Biochemist: The target is a chemoreceptor zinc-binding domain-containing protein from Pseudomonadota.

Target sequence: MGILSWLHRITAGEENVGSATFGAGEENLHGLNMKQAIDAHIAWKARLAAQLSGADSETLEVGVVASDDRCELGKWIHGEGKKRCGHLPEFAELLRNHAQFHLNAGNVLLAAHNDGNEAAVKMLHGPEYRKGSDTVQLSLVRLYAKSRDI

Starting minibinder: DRERALRKYRRELDRVVRSYARLIEAELAESSDSERSRSARELLRSAFEFFYRIYQKYGLRYRIPLDDPEFNDYVKSALERLLRARRR

Folding the sequences together gives this model.
Amino acid sequence: MGILSWLHRITAGEENVGSATFGAGEENLHGLNMKQAIDAHIAWKARLAAQLSGADSETLEVGVVASDDRCELGKWIHGEGKKRCGHLPEFAELLRNHAQFHLNAGNVLLAAHNDGNEAAVKMLHGPEYRKGSDTVQLSLVRLYAKSRDI
Amino acid sequence: DRERALRKYRRELDRVVRSYARLIEAELAESSDSERSRSARELLRSAFEFFYRIYQKYGLRYRIPLDDPEFNDYVKSALERLLRARRR
Repeated sequence: MGILSWLHRITAGEENVGSATFGAGEENLHGLNMKQAIDAHIAWKARLAAQLSGADSETLEVGVVASDDRCELGKWIHGEGKKRCGHLPEFAELLRNHAQFHLNAGNVLLAAHNDGNEAAVKMLHGPEYRKGSDTVQLSLVRLYAKSRDI
Repeated sequence: DRERALRKYRRELDRVVRSYARLIEAELAESSDSERSRSARELLRSAFEFFYRIYQKYGLRYRIPLDDPEFNDYVKSALERLLRARRR
């Protein structure tokens, strides 16, 4: 149905974080397109996998990937999001989880350089990476639930 | 090519330090003092591990020793920024 129904289902143990569904008027949070932000962060796994399969590519730099202020969600968090939602504990949670996700993504690339592509692929498909990706999505939706425009 | 490696190391270190500083600041904004203190210590440990892994990519690979003055200056600057973030 909508994103709040999706959040309730996840909270109740009906796990399916990647299937978040937005109802009419639910995709905007103070100028952020939430679906686009979530889709971009879900897609990071495929972007990193593509980088690893082309081992000689220098498309993604570790420092750029590890930075939490270069993507659209990151720009919003450090700009309008902080201004409008910065007083909420759920905003601090989103900021933490988003920054940690980018650090985890940077570590995948570091593992490729230091330990080899096989180690990096193992990290990318591991539980720590998945948990990081899932918690960004959940944190954003929880913030939306607390900051609903009325 | 040492000079280029150190410049790339510094650039990546600066970006990672900025992210860790924000993470520490966000952690300290929570109300639970004991969880904040433990989480902040774990974040500092994670930051040091990340710095060393960047060193492995650029410094060790290009045979820049751990006692290199420029490498040490970059690490000291990064630590000062993280400690400044923790005091907030």

Structural biologist: However plausible, the structures and binding effects discussed here are computed, not measured.

Biochemist: Any binding benefit from the binder mutations p.Ser19Gly and p.Tyr20Phe?

Structural biologist: None; they are a large predicted liability. In helix 1, Ser19 hydrogen-bonds to the target's Ala66 backbone and Tyr20 rests against its Leu103. The variant has no reliable docked arrangement. Glycine may loosen the helix, but either mutation could be responsible. The starting design remains our reference.

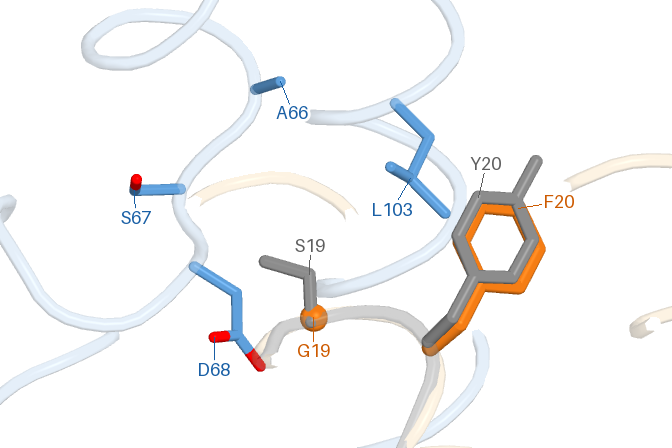
Binder p.Ser19Gly and p.Tyr20Phe on the earlier pose, with old side chains gray, new ones orange and target Ala66, Asp68 and Leu103 blue. Only one of the repeated predictions is pictured each time, with dashes for its possible hydrogen bonds; the discussion ignores those that don't recur across predictions.

Biochemist: How would p.Leu23Met with p.Arg86Glu change the interaction?

Structural biologist: They would be expected to strengthen it, and become the reference. Leu23 in helix 1 touches target Arg96; flexible methionine instead reaches target Ala99, Gln100 and Leu103. Binder Ser19 gains a hydrogen bond to target Asp68. Position 86, in helix 3, makes no lasting contact either way, although this step doesn't separate the two contributions.

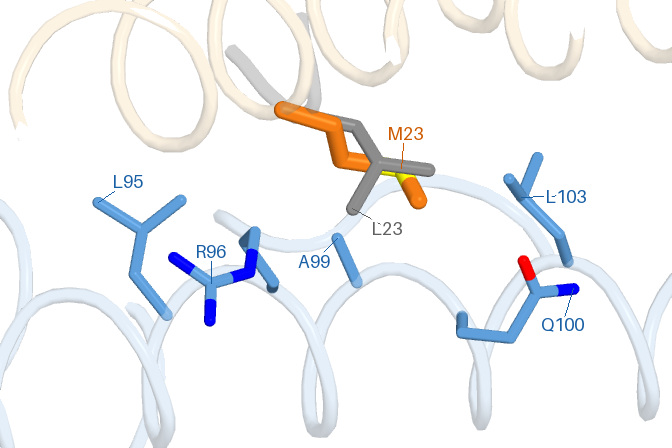
Binder p.Leu23Met beside target Arg96, Ala99, Gln100 and Leu103.

Biochemist: Does p.Arg53Phe with p.Arg61Trp weaken or strengthen the association?

Structural biologist: It weakens it greatly in the prediction. In helix 2, Arg53 pairs with target Asp115 and bonds through its backbone to target Asn114, while Arg61 grazes target His113. With aromatics replacing both charges, no convincing complex emerges.

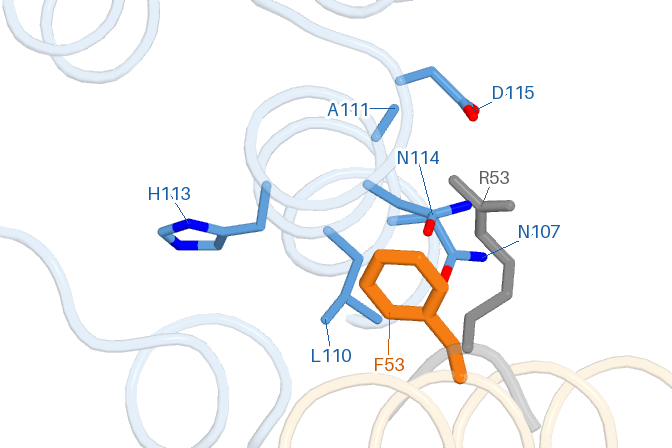
Binder p.Arg53Phe near target Asn114 and Asp115.

Biochemist: Does p.Met23Val make the binder less effective?

Structural biologist: Yes, predicted binding is far poorer. Valine meets target Leu95 instead of Ala99, Gln100 and Leu103, and neighbouring binder residues lose packing against target Asp69 and Arg96. A short, branched side chain apparently cannot reach methionine's patch.

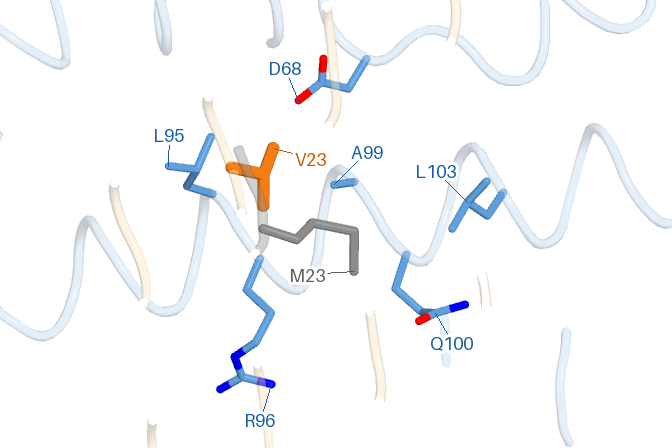
Binder p.Met23Val with target Leu95, Ala99, Gln100 and Leu103.

Biochemist: Characterise the outcome of p.Ala26Glu with p.Gln56Leu.

Structural biologist: Severely impaired binding, as modelled. Ala26 in helix 1 sits against target Arg96, and Gln56 in helix 2 hydrogen-bonds to target Asn114. The variant cannot be placed reliably; crowding by glutamate or loss of the glutamine amide might explain that.

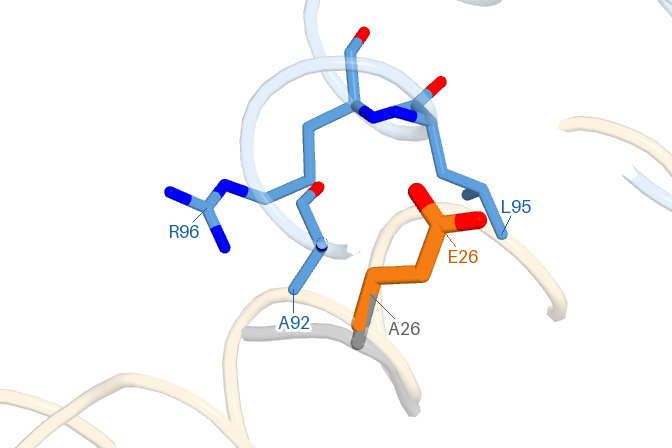
Binder p.Ala26Glu on the earlier pose, near target Ala92 and Arg96.

Biochemist: Any benefit from p.Phe50Tyr with p.Gln56Lys?

Structural biologist: Yes, a predicted benefit, and both enter the reference. Tyr50 in helix 2 keeps phenylalanine's packing against target Leu103, Asn107 and Leu110, adding hydrogen bonds to the backbone of the first two. Lys56 still touches target Asn114 but loses the hydrogen bond. The hydroxyl plausibly anchors the ring, though its effect isn't isolated.

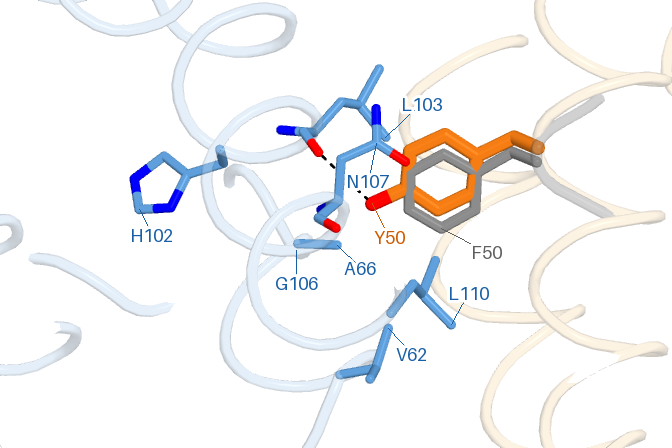
Binder p.Phe50Tyr among target Leu103, Asn107 and Leu110.

Biochemist: How would p.Met23Lys with p.Ala26Val change the interaction?

Structural biologist: They would weaken it sharply, by prediction. Binder Met23 covers target Ala99 and Leu103, and binder Ala26 fits against target Ala92 and Arg96. No dependable binding mode remains, perhaps because charge lands on a nonpolar patch or valine needs more room.

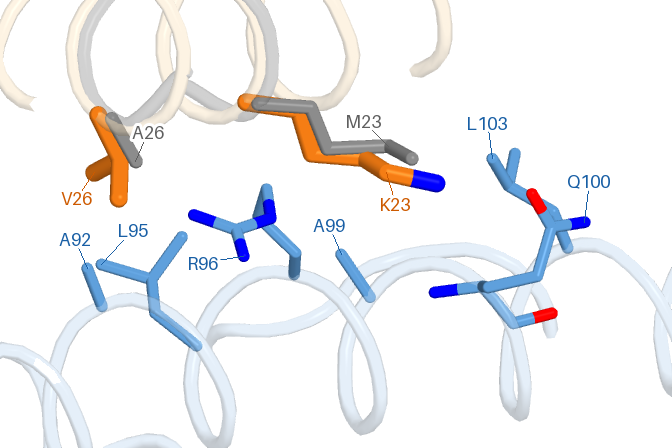
Binder p.Met23Lys and p.Ala26Val on the earlier pose, facing target Ala92, Arg96, Ala99 and Leu103.

Biochemist: Does p.Ser19Lys weaken or strengthen the association?

Structural biologist: It greatly weakens the computed association. Serine hydrogen-bonds to target Asp68. Lysine could in principle pair with that acid, yet docking becomes uncertain, suggesting the site is too tight for it.

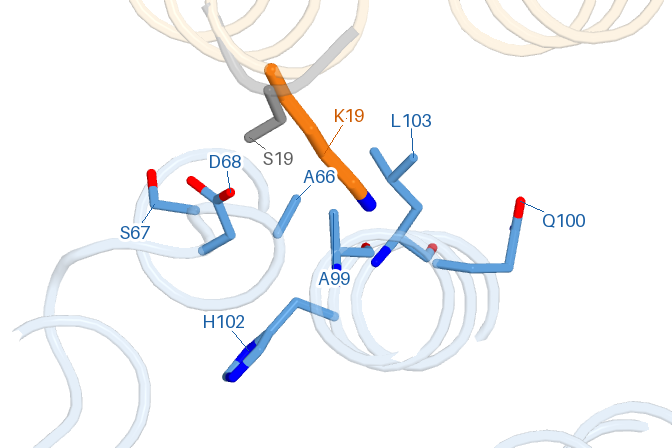
Binder p.Ser19Lys on the earlier pose, beside target Ala66, Asp68 and Leu103.

Biochemist: Do p.Ala26Val and p.Tyr50Leu make the binder less effective?

Structural biologist: Yes, much less, the model indicates, leaving no credible placement. Leucine cannot supply tyrosine's hydrogen bonds to the target backbone at Leu103 and Asn107, while valine adds bulk near target Ala92 and Arg96. Either could hurt.

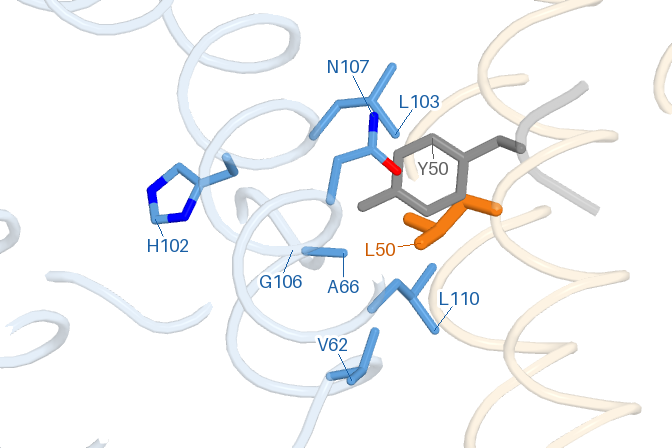
Binder p.Tyr50Leu near target Leu103, Asn107 and Leu110.

Biochemist: Characterise the outcome of p.Tyr50Ile with p.Lys57Ala.

Structural biologist: Heavily impaired predicted binding. Ile50 still touches target Leu103 and Leu110, but loses the hydrogen bonds and contact with target Asn107. Ala57, also in helix 2, keeps lysine's contacts with target His113 and Asn114 but not Leu110. The smaller side chains probably cover this target helix less well.

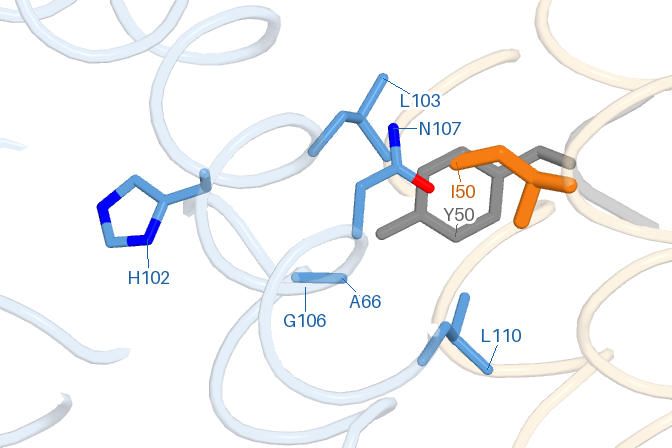
Binder p.Tyr50Ile facing target Leu103, Asn107 and Leu110.

Biochemist: Any benefit from p.Val16Met with p.Tyr50Lys?

Structural biologist: None; a major liability is predicted, with no settled complex. Val16 in helix 1 only brushes target Ala66 and Leu103. Methionine may overfill that space, while lysine puts a charge where tyrosine's ring meets the target's leucines.

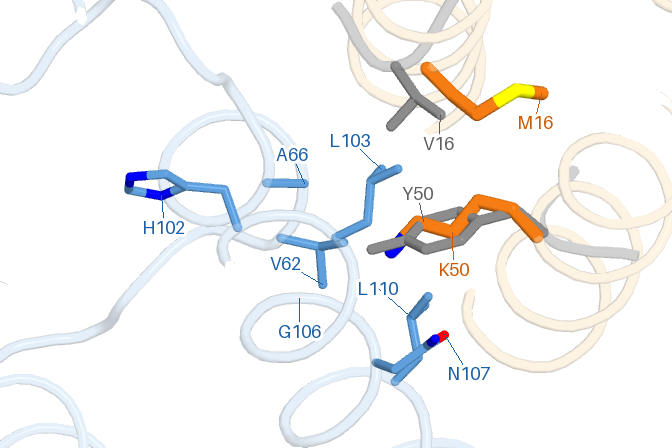
Binder p.Val16Met and p.Tyr50Lys on the earlier pose, with target Ala66, Leu103 and Leu110.

Biochemist: How would p.Ser19Asn change the interaction?

Structural biologist: It would be expected to weaken it. Asparagine trades serine's hydrogen bond to target Asp68 for bonds to the target backbone at Ala66 and Ala99, and presses against its Asp68, Ala99 and Leu103. Added contacts needn't help: serine's size and bonding may simply fit better.

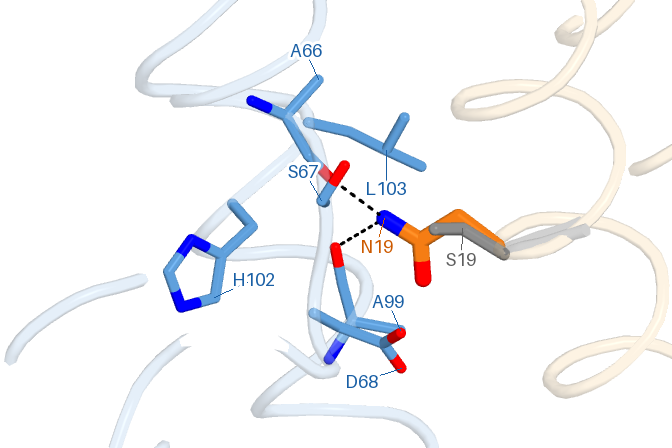
Binder p.Ser19Asn among target Ala66, Asp68, Ala99 and Leu103.

Biochemist: Does p.Ser19Asn combined with p.Lys57Arg weaken or strengthen the association?

Structural biologist: It weakens it relative to the reference, as modelled. Asn19 makes the same exchange. Arg57 preserves lysine's contacts and adds a hydrogen bond to target His113, apparently without offsetting the asparagine.

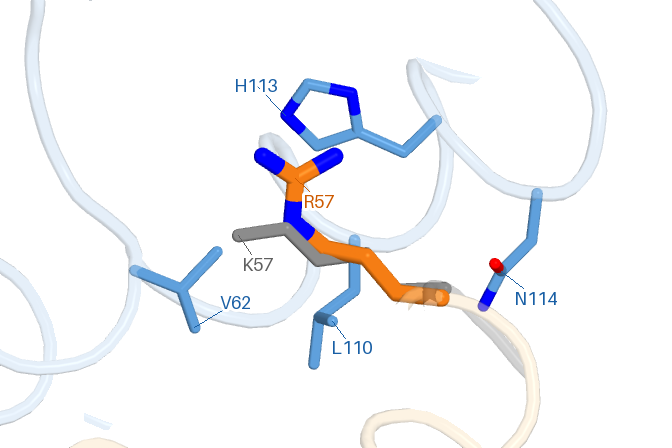
Binder p.Lys57Arg beside target Leu110, His113 and Asn114.

Biochemist: Do p.Glu12Gln and p.Arg53Lys make the binder less effective?

Structural biologist: No, about equally effective by prediction, so the reference stays. In helix 1, Glu12 touches target Gly63; Gln12 bonds to that residue's backbone and meets target Glu61. Lys53 retains arginine's current hydrogen bonds to target Asn107 and Asn114 and also touches Leu110 there. Binder Lys57 loses its bond to target Asn114, so gains and losses may cancel.

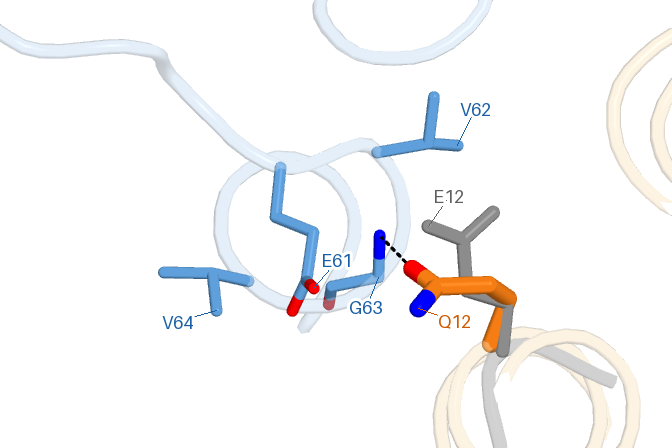
Binder p.Glu12Gln near target Glu61 and Gly63.

Biochemist: Characterise the outcome of p.Arg53Met.

Structural biologist: Greatly impaired computed binding, with no trustworthy placement. Methionine is long but cannot replace arginine's hydrogen bond to target Asn107. Since lysine is tolerated, this position seems to need a positive hydrogen-bond donor.

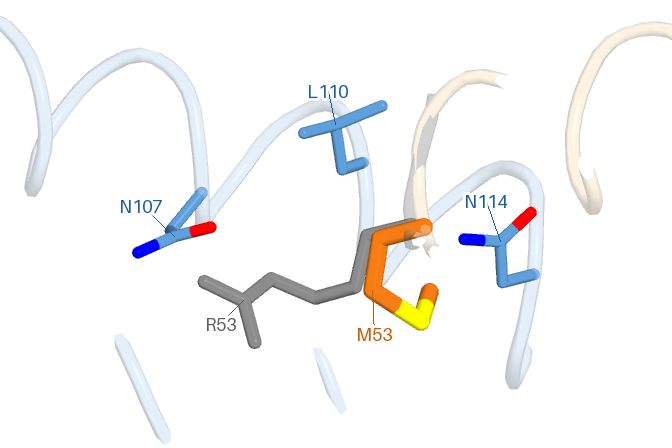
Binder p.Arg53Met on the earlier pose, with target Asn107, Leu110 and Asn114.

Biochemist: Any benefit from p.Met23Trp with p.Lys56Asn?

Structural biologist: None; the predicted cost is large, and the binding mode is unresolved. Tryptophan may be too bulky for methionine's place against target Ala99 and Leu103, while asparagine shortens the side chain lying against target Asn114.

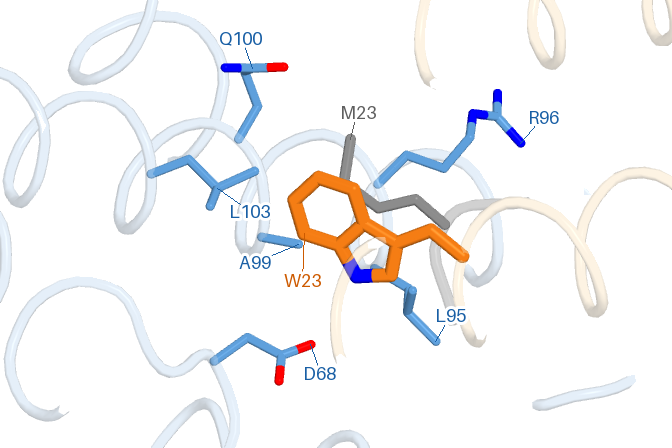
Binder p.Met23Trp on the earlier pose, near target Ala99, Gln100 and Leu103.

Biochemist: How would p.Val16Asp with p.Glu30Asp change the interaction?

Structural biologist: They would weaken it drastically in the model, which finds no clear fit. Asp16 brings charge near nonpolar target Ala66 and Leu103. Glu30, in a binder loop, touches target Ala92 and forms a salt bridge with target Arg96, which shorter aspartate might miss.

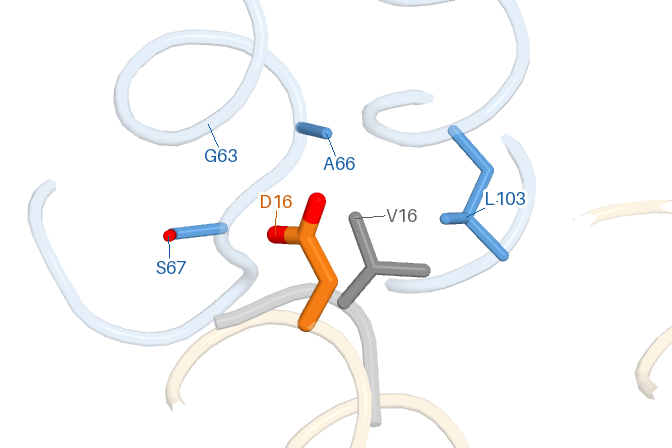
Binder p.Val16Asp on the earlier pose, beside target Ala66 and Leu103.

Biochemist: Does p.Arg15Thr with p.Arg22Ile weaken or strengthen the association?

Structural biologist: Neither appreciably, by prediction, and the reference stands. Helix 1 gives up salt bridges from Arg15 to target Glu61 and from Arg22 to target Asp68 and Asp69. Thr15 instead meets target Ala66 and Ser67, and Ile22 meets target Leu95. New packing, and relief of Arg15's repulsion from target Arg70, may compensate.

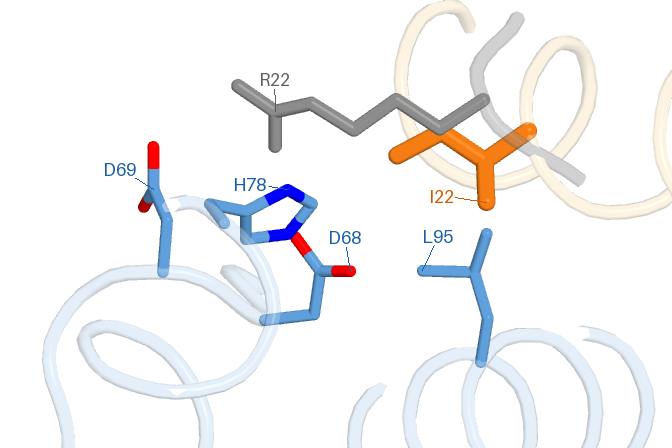
Binder p.Arg22Ile with target Asp68, Asp69, His78 and Leu95.

Biochemist: Does p.Lys57Tyr make the binder less effective?

Structural biologist: No, it is predicted to be more effective, and this step updates the reference. Tyrosine keeps contact with target His113 while losing those with Leu110 and Asn114. Binder Lys56 gains a salt bridge to target Asp115, although binder Glu12 approaches the like-charged target Glu61. Aromatic packing against histidine and the new bridge may outweigh the costs.

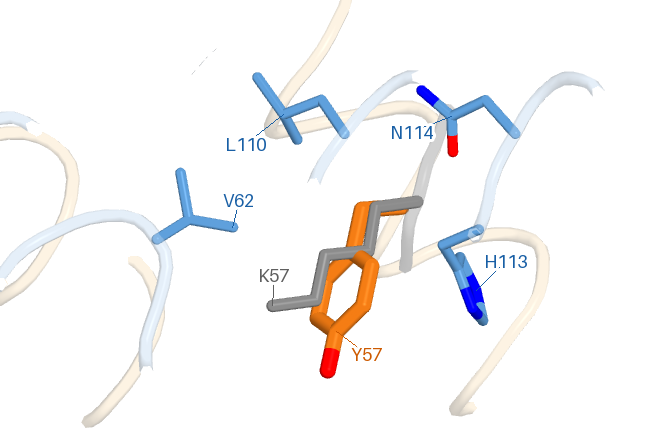
Binder p.Lys57Tyr beside target Leu110, His113 and Asn114.

Biochemist: Which design is best overall?

Structural biologist: The one carrying p.Leu23Met, p.Phe50Tyr, p.Gln56Lys, p.Lys57Tyr and p.Arg86Glu. Its predicted binding is far better than the starting design's, and its interface is modelled with confidence.

Final sequence: DRERALRKYRRELDRVVRSYARMIEAELAESSDSERSRSARELLRSAFEYFYRIYKYYGLRYRIPLDDPEFNDYVKSALERLLRAERR

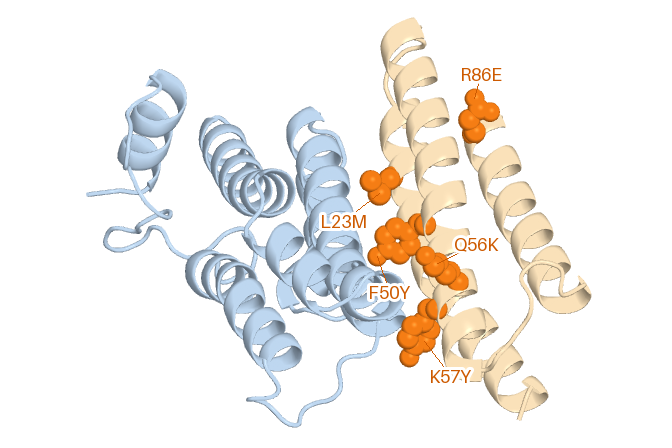
The final complex, with the target pale blue, the binder pale orange and side chains differing from the start as orange spheres.

Biochemist: So what does this target want from a binder?

Structural biologist: On binder helix 1, the predictions favor small, polar Ser19 beside target Asp68 and flexible, nonpolar Met23 against target Ala99, Gln100 and Leu103. Binder Tyr20 also covers that leucine, and binder Glu27 pairs with target Arg96. The arginines at binder positions 15 and 22 appear jointly replaceable.

On helix 2, they favor Tyr50, whose ring and hydroxyl both engage the target around Leu103 and Asn107, arginine or lysine at 53 for target Asn107, and Tyr57 against target His113, with Lys56 reaching target Asp115.

They disfavor larger residues at binder position 19, valine at 23 and loss of the charge at 53. Less certainly, because these mutations come in pairs, they argue against charge or great bulk at 23, enlarging Ala26, replacing Val16 and removing the ring at 50.